Tuning an antibody Fv against a YueH-like protein

The target is a YueH-like protein from the bacterial family Paenibacillaceae, and the sequence used here may be one domain of it. Its site combines an acidic helical face, hydrophobic side chains from nearby strands and loops, and a loop that carries an arginine.

Target sequence: MNVTIIHAEMTQDPEKGYKGSVQFEVEGHKQPYEIILQLTSIRGTTWDYSLHFAKESGSEEQINAVEKAIEEDDDLFDDLIDAAAATLPEDEEA

The binder is an antibody Fv, with a heavy chain (HC) and a light chain (LC): VH: EVQLVESGGGLVQPGGSLRLSCAASEFTYSSLYMSWVRQAPGKGLEWVSVILLGGTTYYADSVKGRFTISRDNSKNTLYLQMNSLRAEDTGVYYCARVQSQGRQYWGQGTLVTVSS VL: DIQMTQSPSSLSASVGDRVTITCQASQDVDDILNWYQQKPGKAPKLLIFDVDKLRTGVPSRFSASGSGTDFTFTISSLQPEDIATYYCHQLSSTSDTFGQGTRLEIK

Co-folded model of the target and the binder:
Amino acid sequence: MNVTIIHAEMTQDPEKGYKGSVQFEVEGHKQPYEIILQLTSIRGTTWDYSLHFAKESGSEEQINAVEKAIEEDDDLFDDLIDAAAATLPEDEEA
Amino acid sequence: EVQLVESGGGLVQPGGSLRLSCAASEFTYSSLYMSWVRQAPGKGLEWVSVILLGGTTYYADSVKGRFTISRDNSKNTLYLQMNSLRAEDTGVYYCARVQSQGRQYWGQGTLVTVSS
Amino acid sequence: DIQMTQSPSSLSASVGDRVTITCQASQDVDDILNWYQQKPGKAPKLLIFDVDKLRTGVPSRFSASGSGTDFTFTISSLQPEDIATYYCHQLSSTSDTFGQGTRLEIK
Repeated sequence: MNVTIIHAEMTQDPEKGYKGSVQFEVEGHKQPYEIILQLTSIRGTTWDYSLHFAKESGSEEQINAVEKAIEEDDDLFDDLIDAAAATLPEDEEA
Repeated sequence: EVQLVESGGGLVQPGGSLRLSCAASEFTYSSLYMSWVRQAPGKGLEWVSVILLGGTTYYADSVKGRFTISRDNSKNTLYLQMNSLRAEDTGVYYCARVQSQGRQYWGQGTLVTVSS
Repeated sequence: DIQMTQSPSSLSASVGDRVTITCQASQDVDDILNWYQQKPGKAPKLLIFDVDKLRTGVPSRFSASGSGTDFTFTISSLQPEDIATYYCHQLSSTSDTFGQGTRLEIK
């Protein structure tokens, strides 16, 4: 499944965790998607997510296929997380 | 596969300083956190320090004020600056990078010996 | 800091036996408790994260459960390659604590 990132962002709260948003397209699909990512356990490793169409509704069969791919392909899920995380500020000089 | 390589260990006198580095061999996904964990010879694991995804740091009480964790994300490298070293700091120092869904990478460890 | 008391400190069992290791925290944990395997001369290896989630590629004979202060790690049928030291590891928002370890040997 080939995805293209349209927009990504992430906000952080050291006590409450992270919340991210990624808008992306899938090659051959009718409409773009948005995934909302949330890590509410600051020391946990399991992200909660919700997936929906970014703008207009598309094919239900296609969004179900995206959801299945996200749940079954850790590399795809990590690519989406990384796109959002890359928008966080860089640390000060080490 | 990603490998982490620690360096900078060695023999040092009490009161001395060392700087440990931990570099990734290839591209890795963003880490949810990165840690230093140490192990004295024949003993169990002891957490030393952590740096979170957003840059917040925490330390074990035994090293607060003496050790500083930092990172350079452009080099995929984690650091531990160790000052005012004591005999009880002797051990193998491991770095760890923790990713989503329990994915973790650990280095091979670097030996720090604090002895007169 | 939270103290973790791991039991037993060592144990011997036969291939095929069920092995149980426990950890008790000095106060409630936020269900962020991991289990590691460490073989001599090697870095620790994560087996189970977030109390009961099996890391990808780890055999199904490993399992864990627990909540609050009491946590249990189980090998359902011990194999020769399971000889190692096992650690529980709790994470709070500001600190980490390992149990003292359980050395597992084959009879």

Residues are numbered sequentially along each chain, not by an antibody scheme. Nothing here is measured: the structures and outcomes all come from computational prediction. Each trial makes one or more swaps in the incumbent, the best design so far, and is judged against it.

In the starting model, HC Arg103 forms salt bridges with target Asp75 and Asp78, while HC Tyr29 and Ser30 meet the same acidic face around Asp82. HC Leu32 rests against target Leu39, Thr45 and Trp47, and HC Leu53 against target Tyr18 and Leu88. Both chains gather around target Arg43, whose charge is paired with LC Asp96.

Trial 1 combines HC L53S with LC S92G/S95D, and predicted affinity falls. The small, polar HC Ser53 only grazes target Tyr18 and Leu88, where leucine sits snugly, and the neighbouring HC Gly54 loses its backbone hydrogen bond to Tyr18. The LC swaps change little locally: Gly92 keeps the backbone hydrogen bond to target Arg43, and Asp95 stays at the fringe of that residue. Lost hydrophobic packing is a plausible cause, though the swaps are not separated here.

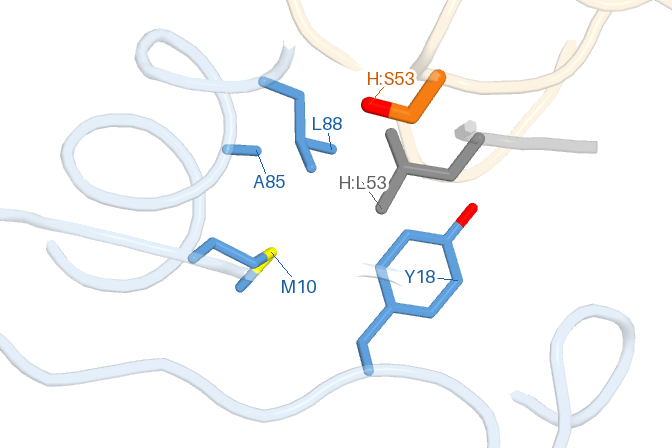
HC L53S near target Tyr18, Ala85 and Leu88, with the old side chain in gray, the new one in orange and target residues in blue. Each close-up shows one of several predicted models, with close polar atoms joined by dashes; a bond that most other predictions lack is treated as absent in the text.

Trial 2 makes HC L53D alone, and the design ranks worse. Aspartate gives up the packing on target Leu88 and hardly reaches Tyr18, and the HC Gly54 hydrogen bond disappears again. New contacts elsewhere, including HC Gln101 against target Phe77, do not make up the difference. Aspartate is branched like leucine but shorter and charged, so together with the serine result this suggests that the patch prefers a nonpolar partner.

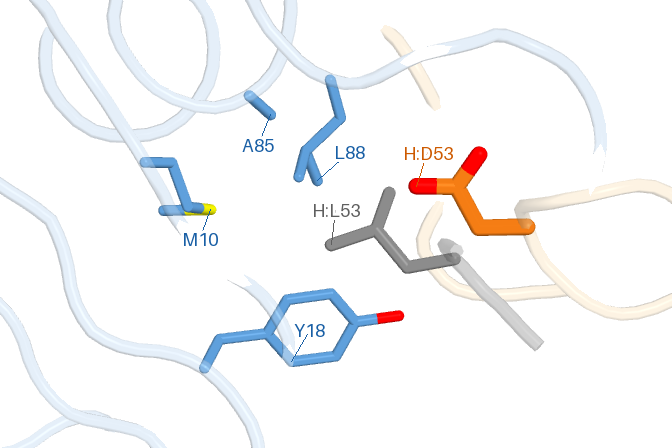
HC L53D beside target Met10, Tyr18, Ala85 and Leu88.

In trial 3, HC Y33F leaves predicted affinity about the same. Phenylalanine lies against target Arg43 just as tyrosine does. The two differ only by a hydroxyl group, which therefore seems to contribute little here. The starting design remains the incumbent.

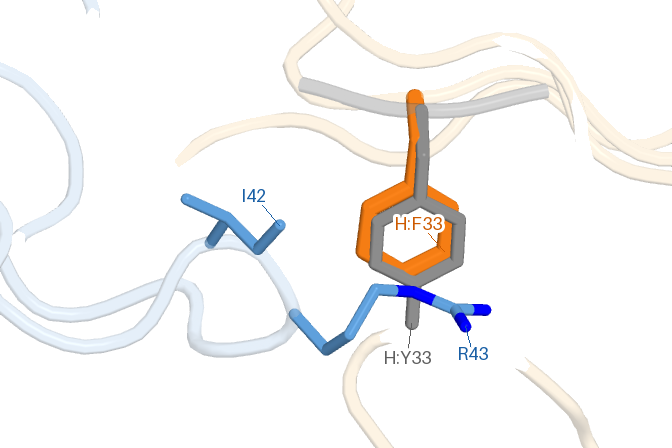
HC Y33F with target Ile42 and Arg43.

Trial 4 tries LC D50F, which is expected to hurt badly. Aspartate only brushes the target loop from Gly44 to Thr46, and phenylalanine gains no firmer hold. Contacts rearrange elsewhere: some new packing appears, but HC Gly102 loses its backbone hydrogen bond to target Thr45, and HC Ser30 its backbone bond to target Asp82. A bulky ring beside this polar loop may disturb how the whole Fv sits, so even a lightly engaged position can be sensitive.

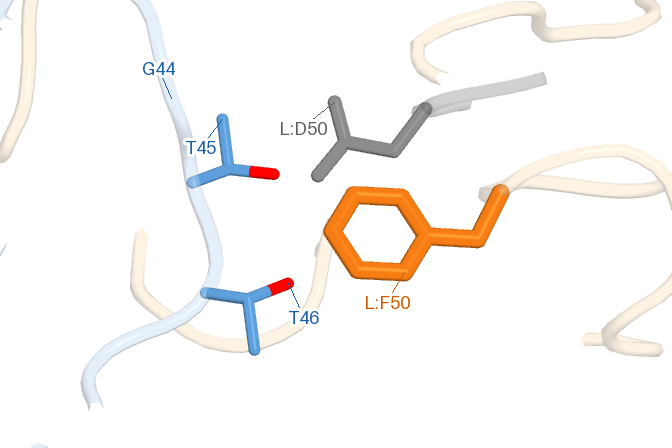
LC D50F alongside target Gly44, Thr45 and Thr46.

Trial 5 joins HC Y33D/G102L to LC D50K and ranks worse. HC Asp33 forms a salt bridge with target Arg43, but the pose shifts. HC Leu102 presses on target Asp78 and Ile81 in place of glycine's hydrogen bond to Thr45, LC Lys50 finds no steady partner, and HC Leu32 comes away from target Thr45. New salt bridges form along the acidic face without rescuing the design. With so much moving, the result cannot be assigned to any single swap.

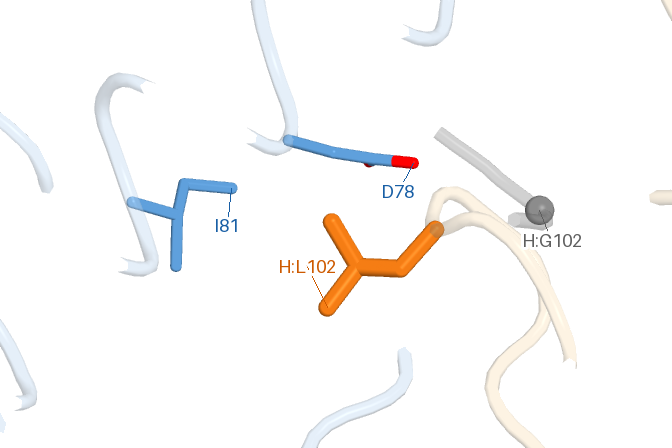
HC G102L near target Asp78 and Ile81, with the old binder laid onto the new pose.

With HC G102I on its own in trial 6, predicted affinity falls. The backbone hydrogen bond to target Thr45 is lost, and isoleucine offers only a glancing contact with target Asp74 in return. Glycine fits tight spaces and adopts backbone angles that are difficult for other residues, which may be what lets this part of CDR-H3 lie against the target loop.

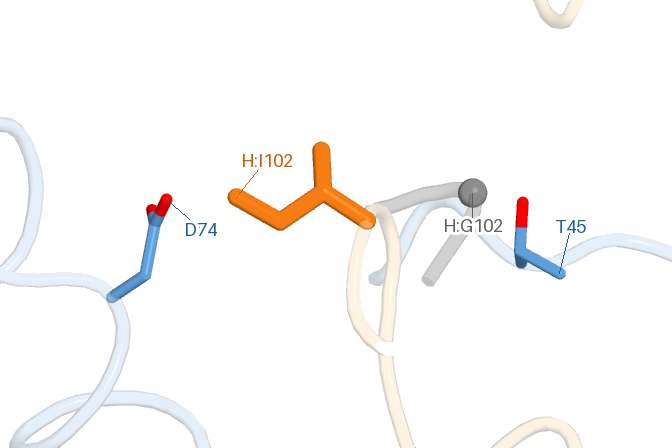
HC G102I with target Thr45 and Asp74.

Trial 7 introduces HC Q101R, and predicted affinity rises. Glutamine's contribution is a backbone-to-backbone hydrogen bond with target Thr45. Arginine keeps it and also reaches the target's helical face, forming a salt bridge with Asp74, hydrogen bonding to the backbone of Ile70 and Glu71, and lying against Glu71 and Phe77. Its neighbours gain packing too, HC Ser100 on target Phe77 and HC Arg103 on target Asp74. A long side chain with a positive tip appears well suited to an aromatic ring set among acids. This design becomes the incumbent.

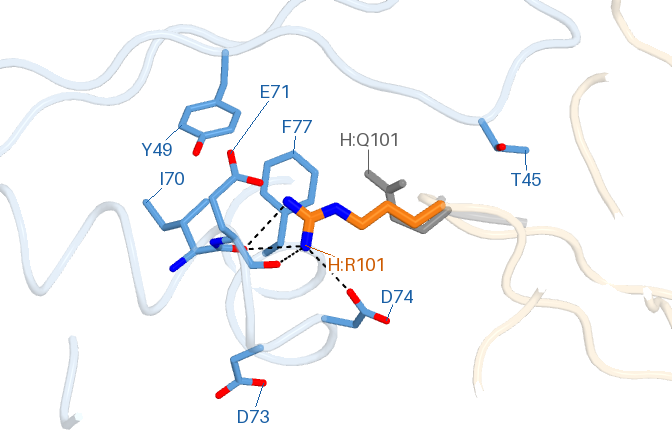
HC Q101R among target Thr45, Ile70, Glu71, Asp74 and Phe77.

Trial 8, LC I32L, ranks level with the new incumbent. Leucine takes over isoleucine's contact with target Arg43, suggesting that the exact branching of this aliphatic side chain matters little. The swap is not kept.

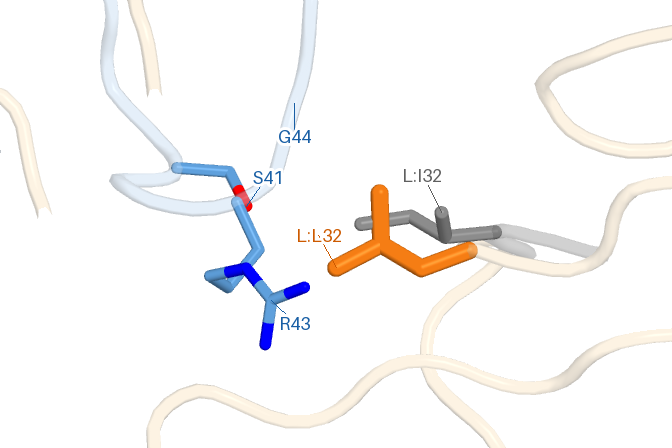
LC I32L next to target Ser41, Arg43 and Gly44.

Trial 9 makes LC D50N/L91V/S93K, with essentially no change in predicted affinity. In the incumbent, LC Asp50 now hydrogen bonds to target Thr46, and asparagine lets that bond go. LC Val91 still touches target Arg43, while LC Lys93 keeps the contact with target Ile42 and adds a salt bridge to target Glu15. The gain and loss may cancel, or each may be small, as salt bridges exposed to water often are. The incumbent stays.

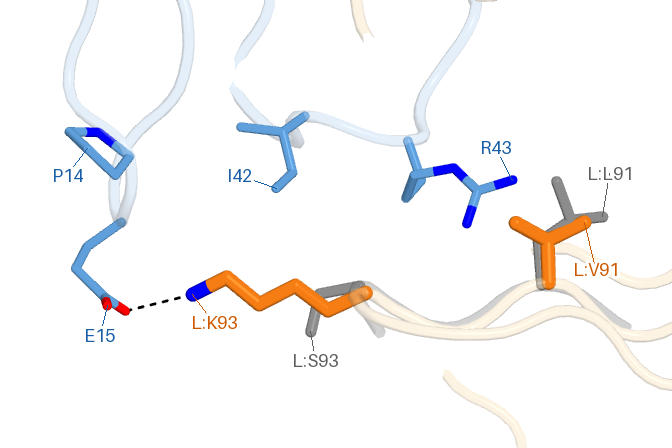
LC S93K and L91V with target Pro14, Glu15, Ile42 and Arg43.

In trial 10, LC S93I is expected neither to help nor to hurt. Isoleucine rests on target Ile42, as serine already does, and finds no further partner. Extra hydrophobic bulk seems to earn nothing at this spot, and serine is retained.

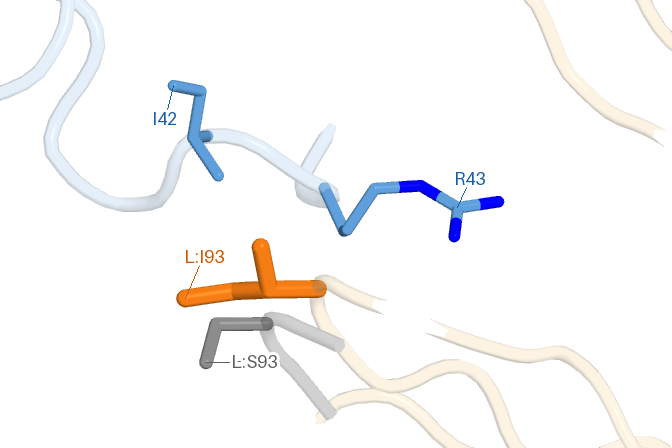
LC S93I beside target Ile42 and Arg43.

Trial 11 tests HC R101I, and predicted affinity falls sharply. Isoleucine preserves the backbone bond to target Thr45 and the packing on Phe77, but it cannot form the salt bridge with target Asp74 or the hydrogen bonds to Ile70 and Glu71. Next door, HC Gly102 loses its bond to target Thr45 and HC Ser100 its contact with Phe77. Covering the ring is evidently not enough, and arginine's reach and charged tip probably account for much of its value. HC Arg101 stays.

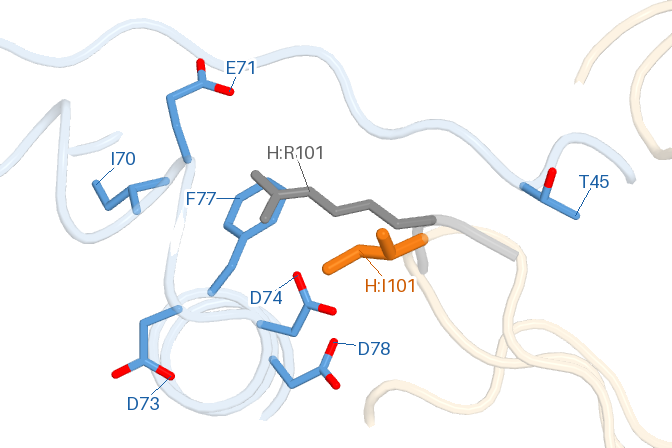
HC R101I amid target Thr45, Ile70, Glu71, Asp74 and Phe77.

Trial 12 pairs HC G54S with LC I32V/D50E, and the design ranks better. HC Ser54 keeps the backbone hydrogen bond to target Tyr18 and adds packing against it. LC Val32 maintains the contact with target Arg43. LC Glu50, a methylene longer than aspartate, holds on to target Thr46 while also resting on Gly44 and hydrogen bonding to both the backbone and side chain of Thr45. LC Ser93 slips off target Ile42. The glutamate's reach is an attractive explanation, but no swap is isolated, so all three are carried forward together in the new incumbent.

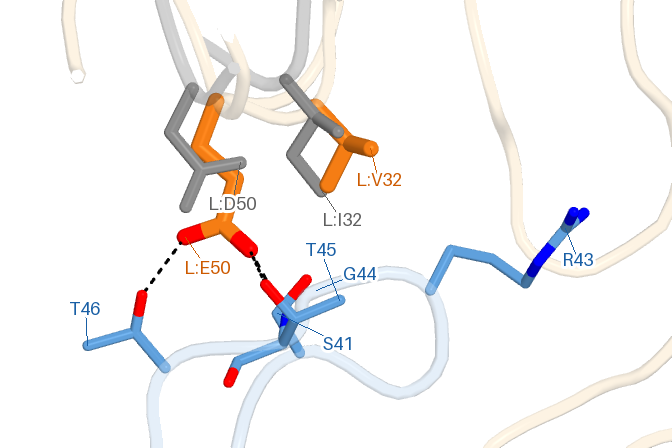
LC D50E and I32V along target Ser41, Arg43, Gly44, Thr45 and Thr46.

Trial 13 applies HC Y29M/L32F/R103W and ranks far worse. In the incumbent, HC Tyr29 lies against target Asp82, HC Leu32 against target Thr45 and Trp47, and HC Arg103 pairs with target Asp75 and Asp78. The variant cannot be placed reliably on the target, so there are no new contacts to interpret. Removing a positive charge from the acidic face or crowding target Trp47 could each be costly, but both ideas are conjecture. The swaps are dropped.

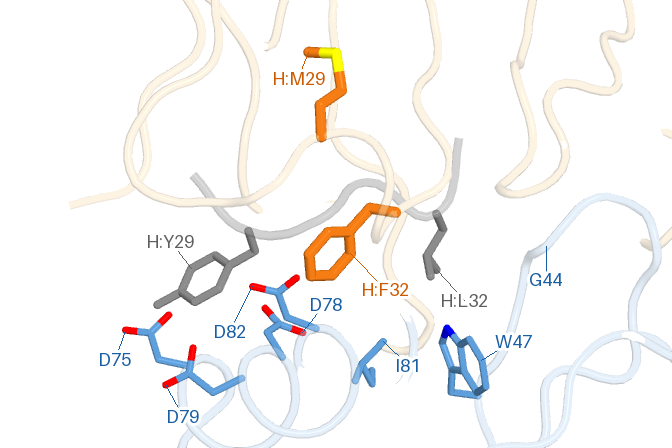
HC L32F and Y29M with target Trp47, Asp75, Asp78, Asp79 and Asp82.

Trial 14 brings together HC S54T/G102Y and LC E50S, and predicted affinity falls steeply. The pose shifts, with HC Tyr102 leaving target Thr45 to lie on Asp78 and Ile81 and hydrogen bond to Asp82. LC Ser50 keeps none of glutamate's hold on the target loop, HC Thr54 only skims target Tyr18, and HC Leu32 parts from target Thr45 and Trp47. The pattern recalls trial 5, which also enlarges HC position 102 while removing the acid at LC position 50, though again the blame cannot be divided. The incumbent is unchanged.

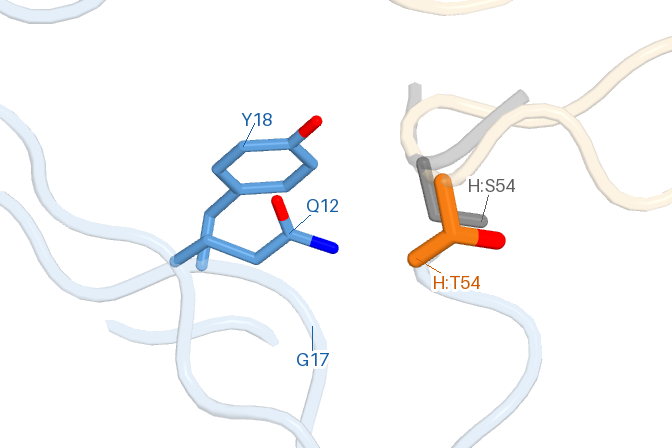
HC S54T near target Gln12, Gly17 and Tyr18, with the old binder laid onto the new pose.

Trial 15 makes the single swap HC Y33E, which is expected to help. Glutamate keeps tyrosine's packing against target Arg43 and adds a salt bridge to it. Since the aromatic residues rank alike here, the negative charge is the likely source of the gain. Aspartate forms such a bridge in trial 5 too, where the accompanying swaps may mask any benefit: a losing combination does not rule out the chemistry of each part. The swap is kept.

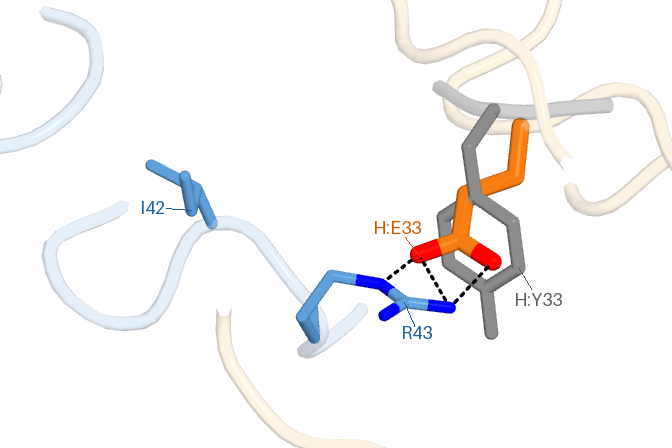
HC Y33E with target Ile42 and Arg43.

The best design overall carries HC Y33E/G54S/Q101R and LC I32V/D50E. It ranks far better than the start, and its interface is predicted with confidence.

Final sequence: VH: EVQLVESGGGLVQPGGSLRLSCAASEFTYSSLEMSWVRQAPGKGLEWVSVILLSGTTYYADSVKGRFTISRDNSKNTLYLQMNSLRAEDTGVYYCARVQSRGRQYWGQGTLVTVSS VL: DIQMTQSPSSLSASVGDRVTITCQASQDVDDVLNWYQQKPGKAPKLLIFEVDKLRTGVPSRFSASGSGTDFTFTISSLQPEDIATYYCHQLSSTSDTFGQGTRLEIK

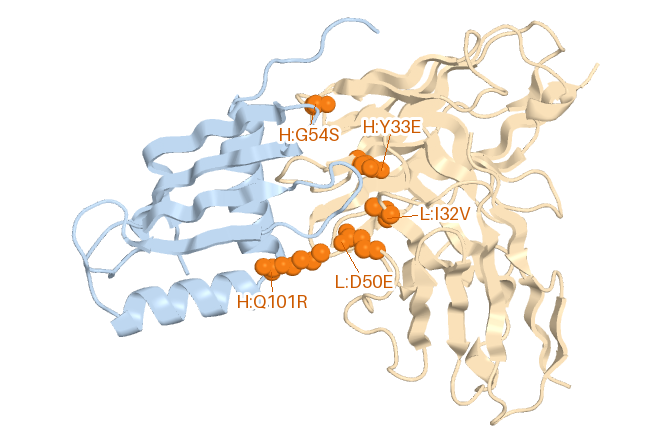
The whole final complex, with the target in pale blue, the binder in pale orange and the side chains that differ from the start as orange spheres.

Against this target, the predictions favor a binder that matches charge patch by patch. The acidic helical face calls for a long, positive side chain at HC position 101, where arginine reaches target Asp74 and covers Phe77. Target Arg43 calls for the opposite charge, supplied by HC Glu33 alongside LC Asp96. The patch at target Tyr18 and Leu88 prefers the nonpolar HC Leu53, and the approach to target Thr45 is best served by glycine at HC position 102. LC Glu50 against the target's threonines and HC Ser54 against its Tyr18 are favored as part of a set with LC Val32. HC Tyr29, Leu32 and Arg103 also carry the modelled interface and are worth preserving, although they are tested only as a group.

The predictions are largely indifferent to the swaps tried at LC positions 91 and 93 and to leucine at LC position 32. They argue against short polar residues at HC position 53, a purely hydrophobic replacement for HC Arg101, bulk at HC position 102 and an aromatic ring at LC position 50.